Scientist: The target is a YCII-related domain-containing protein from Actinomycetes, possibly a single domain of it. Where does this 89-residue minibinder sit?

Target: MEYVVFYATDPTTAARIPEIYPRHREYLDAFAAEGGLLGIGPFDDPASNGSMAVFSSRERAEQFIARDPFVLEGIAHPSDIREWDALNYR

Starting binder: QKFKGLSKQELINVYVDLGFSAYQDVPGVSEEEIKETKKMFKKQLSKRNINEETFRKIAEEALKFLETGEITEEVEKALISFLASFAFN

Predicted complex (target, then binder):
Amino acid sequence: MEYVVFYATDPTTAARIPEIYPRHREYLDAFAAEGGLLGIGPFDDPASNGSMAVFSSRERAEQFIARDPFVLEGIAHPSDIREWDALNYR
Amino acid sequence: QKFKGLSKQELINVYVDLGFSAYQDVPGVSEEEIKETKKMFKKQLSKRNINEETFRKIAEEALKFLETGEITEEVEKALISFLASFAFN
Repeated sequence: MEYVVFYATDPTTAARIPEIYPRHREYLDAFAAEGGLLGIGPFDDPASNGSMAVFSSRERAEQFIARDPFVLEGIAHPSDIREWDALNYR
Repeated sequence: QKFKGLSKQELINVYVDLGFSAYQDVPGVSEEEIKETKKMFKKQLSKRNINEETFRKIAEEALKFLETGEITEEVEKALISFLASFAFN
């Protein structure tokens, strides 16, 4: 079971992204080093389509959202945590 | 056509430099902080499988804005897309 969060970009706060990005980058790198983040990144056309992150547990997803500087500053707006029972067709 | 023929890294450099130049008012951020943020973002983009056609289009709109000062719907969309590309890298 994987745990998926979709993020929407907020056009009203987007101008602050360069200010907050170093804190977000540092947070993301530290969080990823501890494990439980399986992937994160933007969709094509992220202003319209946003991004997503995938976690190995609900707890790790909750922990990421709770302290992500982009969420705290209103840059990114997380969805509910969704359970994804994916089959891998290699 | 403007940025055709660039390597991936050259396109990333142009994209980031023009995107930052198009945002003249980044409150609370010094010129030194902007320089470090550019380095950080270029490094992250070099690790990604970027959509080069999209990056060229955004860079072209940023340059057009810097040259003319005109804010069109296309320029606004390009600038928001540039900013949003930070948010998840």

Colleague: Across target helices and neighbouring strands and loops, mainly using its own helices 2 and 4. All structures and binding effects here are computed, not measured.

Scientist: For the first trial, should I expect M40I with A87G to boost binding?

Colleague: No, expect a decline. On binder helix 2, residue 40 moves from target P22 to Y21 and R25, while binder F41 loses target Y21. Residue 87 makes little contact either way, but glycine may loosen helix 4. Neither change can be blamed alone.

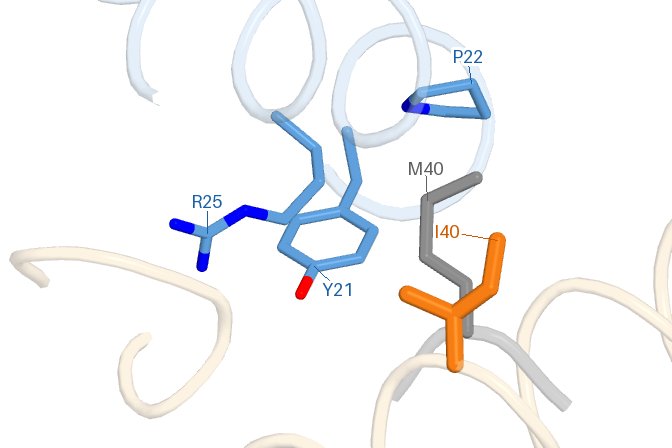
M40I beside target Y21, P22 and R25, with the old side chain gray, the new one orange and target residues blue. Each close-up shows one of several predicted models, with close polar atoms joined by dashes; only those that persist from model to model count as bonds in the text.

Scientist: Categorise F20L with I80Y, again on the starting design: affinity-enhancing, reducing or neutral.

Colleague: Strongly affinity-enhancing, by prediction. On helix 4, I80 meets only target A47, whereas tyrosine also reaches D10, P11 and A14 and hydrogen-bonds to T9. Binder residue 20 stays against target P18. The ring and hydroxyl plausibly explain the gain, though the changes come together. Both carry forward.

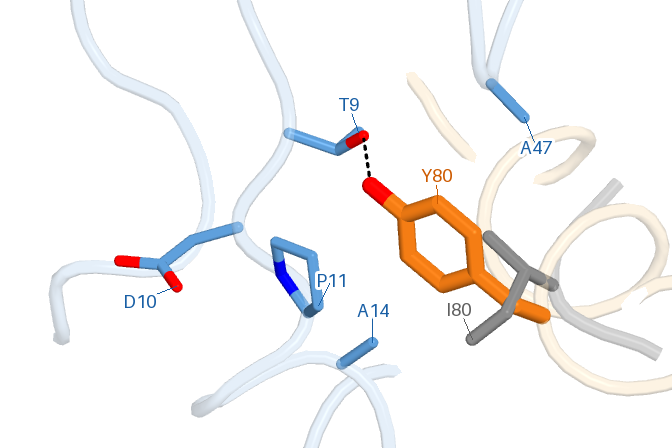
I80Y with target T9, D10, P11, A14 and A47.

Scientist: Assess whether adding T54R damages binding.

Colleague: It doesn't; predicted binding is stable. T54, on helix 3, has no lasting target contact, while arginine forms a salt bridge with target D44 and touches D45. Exposed charge pairs often barely repay the cost of shedding water, which may apply here. T54 stays.

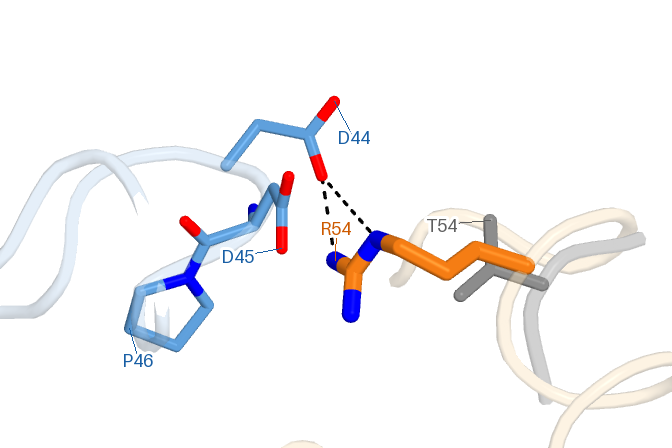
T54R with target D44, D45 and P46.

Scientist: I was wondering whether F86S with A87S makes a weaker binder.

Colleague: Yes, a weaker one is predicted. Binder F86 covers target I17 and Y21, but serine only grazes Y21. Binder S87 gains target Y21 and F70, apparently too little to replace the lost hydrophobic surface.

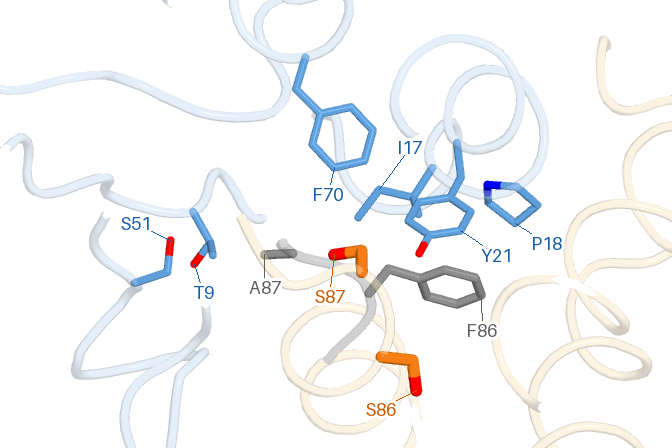
F86S and A87S with target I17, Y21 and F70.

Scientist: I'm deciding whether to order F41Y with L83Y. Is it better or worse than the best design so far?

Colleague: Far worse; predicted binding drops sharply. Binder residue 41 still meets target Y21, and 83 still meets target A14 and P18, so the contacts don't explain it. Burying hydroxyls without partners is one possible cost.

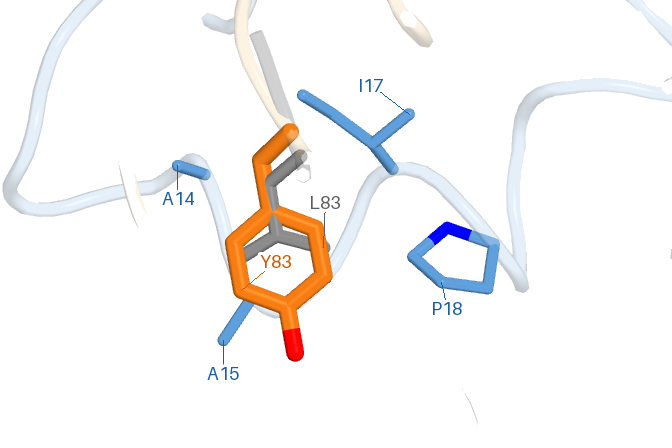
L83Y with target A14, A15, I17 and P18.

Scientist: Should I expect S81I with L83I to boost binding?

Colleague: No, expect a steep decline. Beforehand, binder S81 brushes target A47 and L83 rests on target A14 and P18. The variant can't be placed reliably, so its contacts are unknown. Isoleucine branches near the backbone, and two more may suit helix 4 poorly.

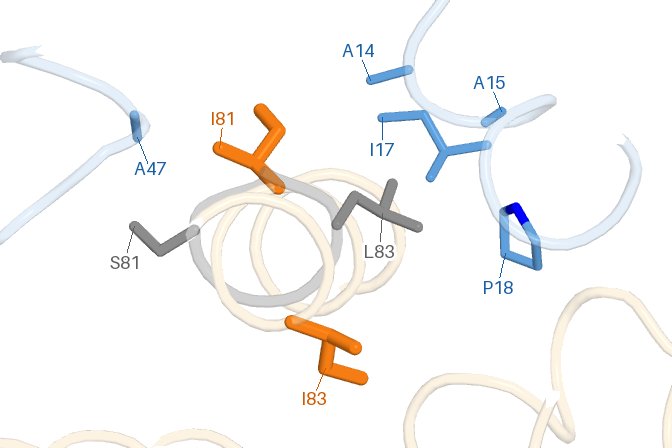
S81I and L83I laid onto the earlier design's pose, with target A14, P18 and A47.

Scientist: Categorise S81T with L83F: enhancing, reducing or neutral.

Colleague: Strongly affinity-reducing, as modelled. Residue 81 still hardly reaches target A47. Binder F83 keeps target A14 and P18 and adds A15, while binder T37 loses target Y21. The ring may be awkwardly large against that target helix, though threonine could contribute too.

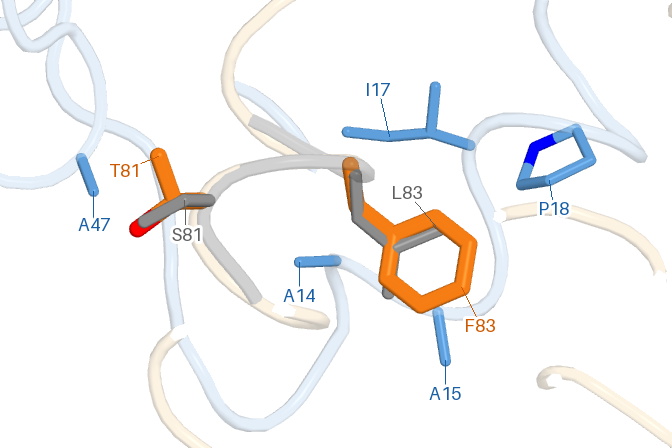
S81T and L83F with target A14, A15, P18 and A47.

Scientist: Assess whether L83F with F86L damages binding.

Colleague: It doesn't; computed binding holds steady. F83 meets target A14 and P18, as leucine does. Binder L86 keeps target I17 and Y21 and adds P18. Both changes could be neutral, or one could offset the other. Neither is kept.

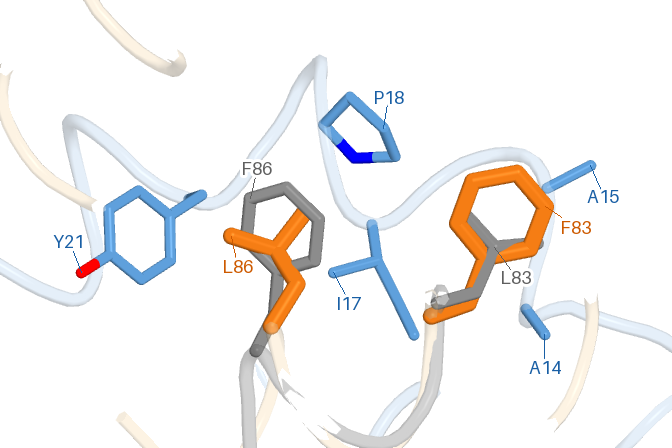
L83F and F86L with target A14, I17, P18 and Y21.

Scientist: Might you tell me if F86M alone makes a weaker binder?

Colleague: Not weaker; it's predicted to be stronger, in fact. Methionine retains target I17 and Y21 and adds P18, although binder M40 loses target Y21. A flexible hydrophobic chain probably follows this helix surface better than a rigid ring. F86M joins F20L and I80Y in the best design so far.

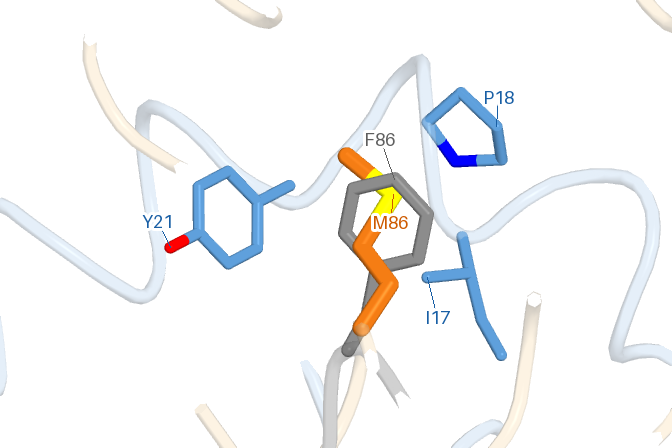
F86M with target I17, P18 and Y21.

Scientist: I'm considering ordering V29Y with R48V. Does it bind better or worse than that design?

Colleague: Much worse, by prediction, with no dependable placement on the target. Both are binder loop positions: V29 touches target E19, and R48, in the starting design, hydrogen-bonds to the backbone of target I40. Valine's side chain can't make that bond, and tyrosine may crowd its loop, but either explanation is inference.

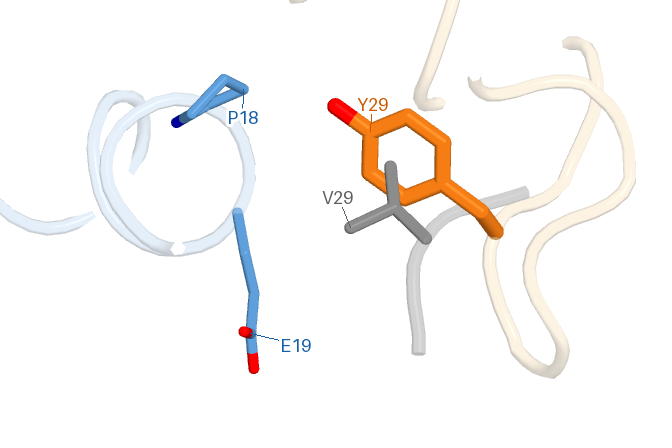
V29Y laid onto the earlier design's pose, with target P18 and E19.

Scientist: Should I expect a boost from F41D with R48A?

Colleague: No, expect a large decline. The binding arrangement is again uncertain. Binder F41 lies against target Y21, where aspartate would substitute a charge for aromatic packing. Alanine also removes arginine's hydrogen-bonding reach. This trial and the previous one both replace R48, but neither isolates it.

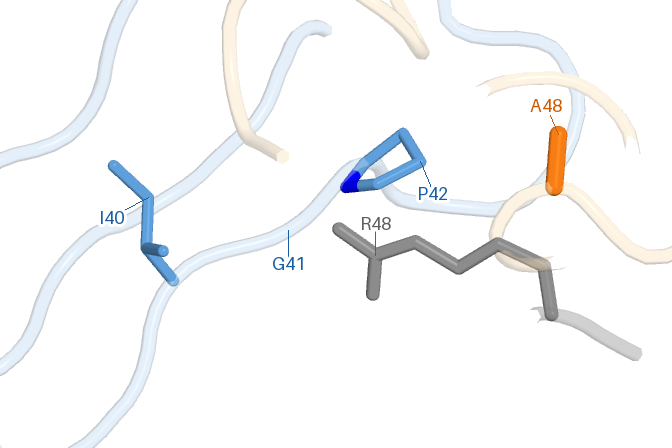
R48A laid onto the earlier design's pose, with target I40, G41 and P42.

Scientist: How would you categorise L20R with A87Q?

Colleague: As strongly affinity-reducing in the prediction. Binder L20 sits against target P18, and A87 against target I17. The variant has no trustworthy pose, but long polar side chains plausibly fit badly at these close, nonpolar contacts.

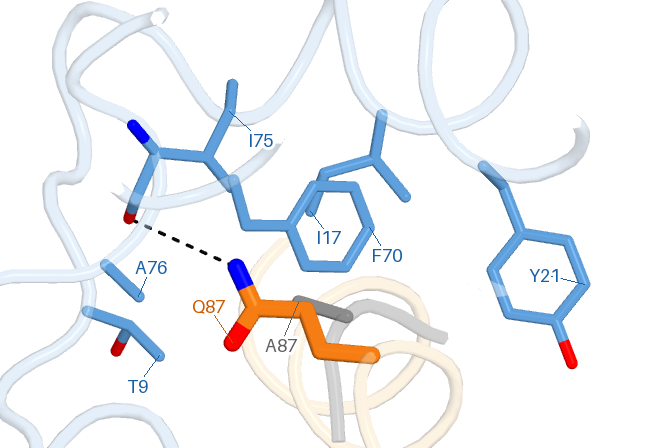
A87Q with target T9, I17, Y21 and F70.

Scientist: Assess whether Y80I with N89Q damages binding.

Colleague: It does; predicted binding suffers badly. Isoleucine retains target P11 and A47 but loses A14 and the hydrogen bond to T9. The backbone of binder residue 89 keeps its bond to target R25 and loses the one to Y21. This supports a role for tyrosine at 80, though the changes are paired again.

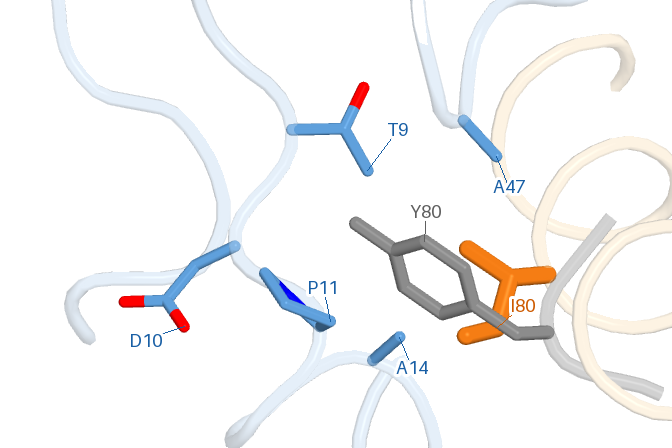
Y80I with target T9, P11, A14 and A47.

Scientist: I was wondering if M86L weakens the binder.

Colleague: Not weaker, just equivalent, as computed. Leucine meets the same target residues, I17, P18 and Y21, so either aliphatic chain seems suitable. That suggests F86L masks a cost of L83F in their earlier pairing. M86 stays.

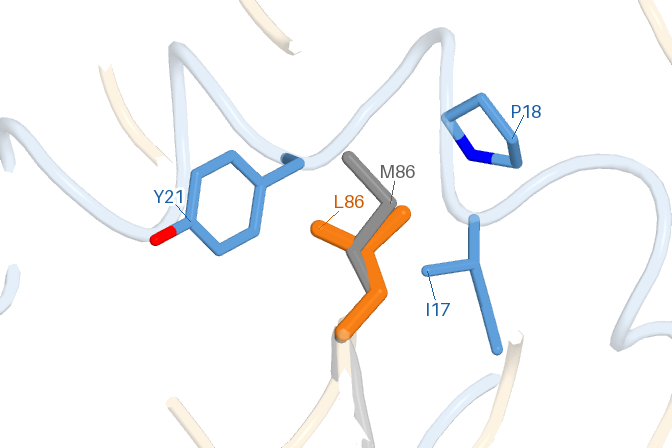
M86L with target I17, P18 and Y21.

Scientist: If I order L83F with A87L, is it better or worse than the best design so far?

Colleague: Worse; modelled binding drops. Residue 83 trades target I17 for A15, and residue 87 adds target F70 to I17. Meanwhile binder Y80 loses its hydrogen bond to target T9. The added bulk may nudge helix 4 out of position.

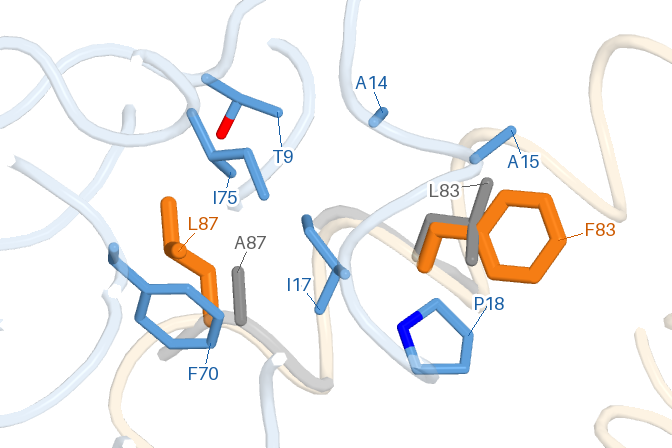
L83F and A87L with target A14, A15, I17, P18 and F70.

Scientist: Should I expect N89S to boost binding?

Colleague: No, expect no change. The binder's terminal residue hydrogen-bonds to target Y21 and R25 through its backbone, which serine preserves. Losing the contact with target P42 appears to cost little. N89 stays.

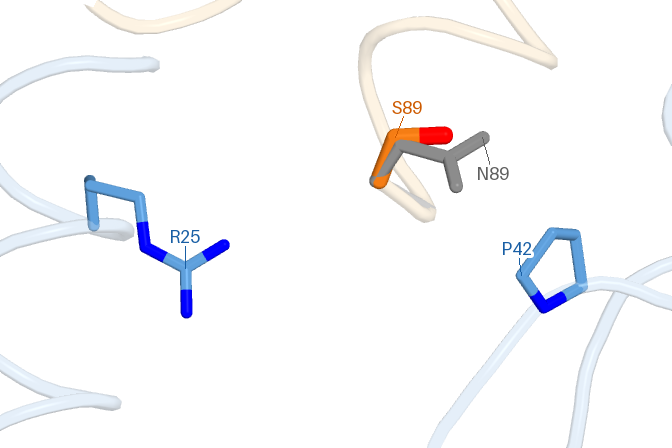
N89S with target R25 and P42.

Scientist: Categorise V29E with M40W: enhancing, reducing or neutral.

Colleague: Affinity-reducing, by prediction. Binder V29 rests against target E19, whereas glutamate only skims it, perhaps because like charges repel. Tryptophan at 40 shifts from target P22 to R25, and binder N89 loses its backbone bond to that arginine. Either change could be responsible.

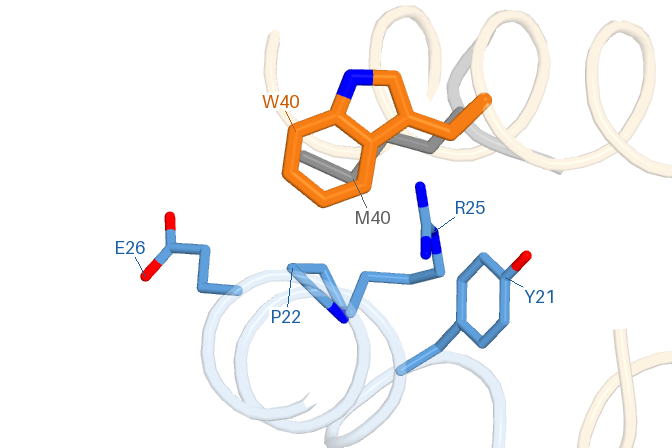
M40W with target Y21, P22, R25 and E26.

Scientist: Assess whether L20M with F88P damages binding.

Colleague: It does; expect binding to suffer greatly. Residue 20 keeps target P18. Binder F88 spans target Y7, A8, T9, P42, G50 and S51, while proline reaches only G41, P42 and S51. Losing the ring and straining the helix end is the likelier cause, though it isn't isolated.

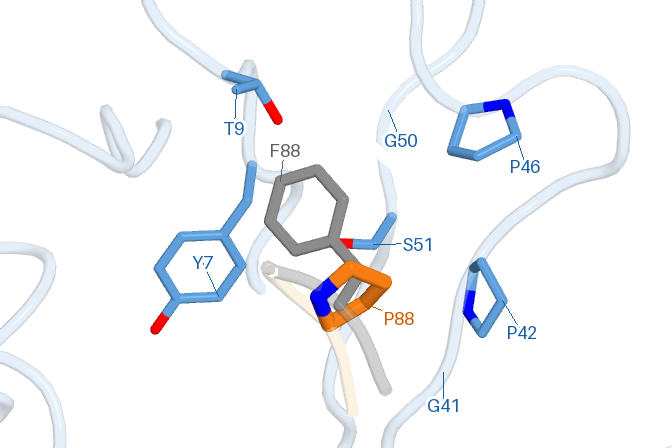
F88P with target Y7, T9, G41, P42, G50 and S51.

Scientist: Might P27Y with A84S make a weaker binder?

Colleague: Not weaker; stronger, according to the prediction. P27, on helix 1, makes no sustained contact, but tyrosine reaches target A15. Serine at 84 keeps target A47, gives up P46 and hydrogen-bonds to T9. Binder Y23 and T37 also gain bonds to the backbones of target A15 and P18, respectively. Either the ring or the small hydroxyl could help, and both changes carry forward.

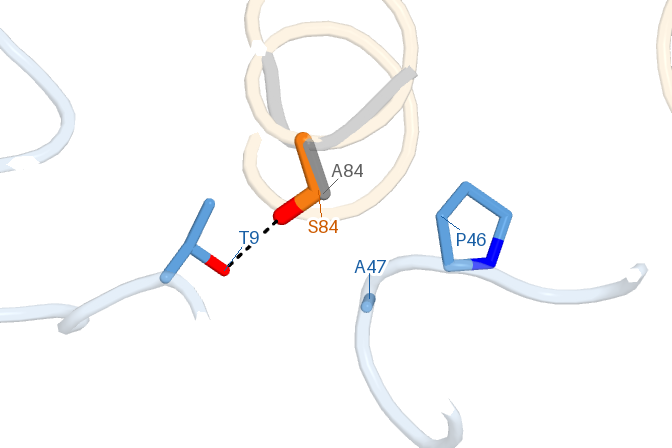
A84S with target T9, P46 and A47.

Scientist: Which design is best overall?

Colleague: The one carrying F20L, P27Y, I80Y, A84S and F86M. It has a confidently modelled interface and is predicted to bind far better than the start.

Its sequence: QKFKGLSKQELINVYVDLGLSAYQDVYGVSEEEIKETKKMFKKQLSKRNINEETFRKIAEEALKFLETGEITEEVEKALYSFLSSMAFN

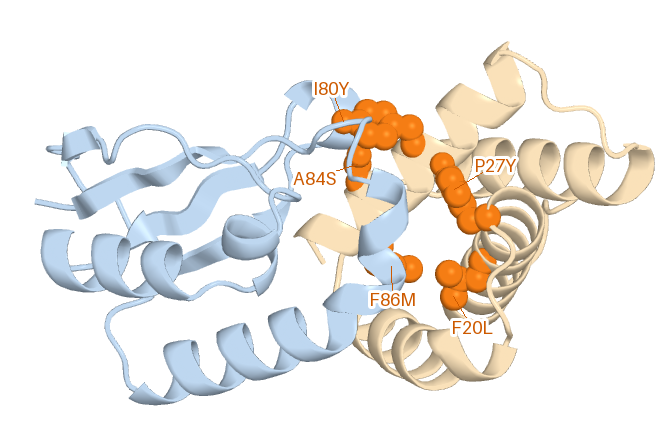
The whole final complex, with the target pale blue, the binder pale orange and side chains that differ from the start as orange spheres.

Scientist: So what does this target want from a binder?

Colleague: The predictions favor a closely fitted helix 4. That means tyrosine at 80 and serine at 84, both bonding to target T9; leucine at 83 against target A14 and P18; methionine or leucine at 86 across target I17, P18 and Y21; alanine at 87; and phenylalanine at 88 against the target's strands and loops. Position 89 appears to work through its backbone. Around that helix, they favor binder L20 and Y27 beside target P18 and A15, and binder M40 and F41 over target Y21.

They disfavor aromatic or beta-branched replacements at 83, bulk at 87, serine at 86, proline at 88, charges at 20, 29 or 41, and removing R48. Most of those warnings rest on paired changes. The best isolated preference is for a flexible, hydrophobic side chain at 86.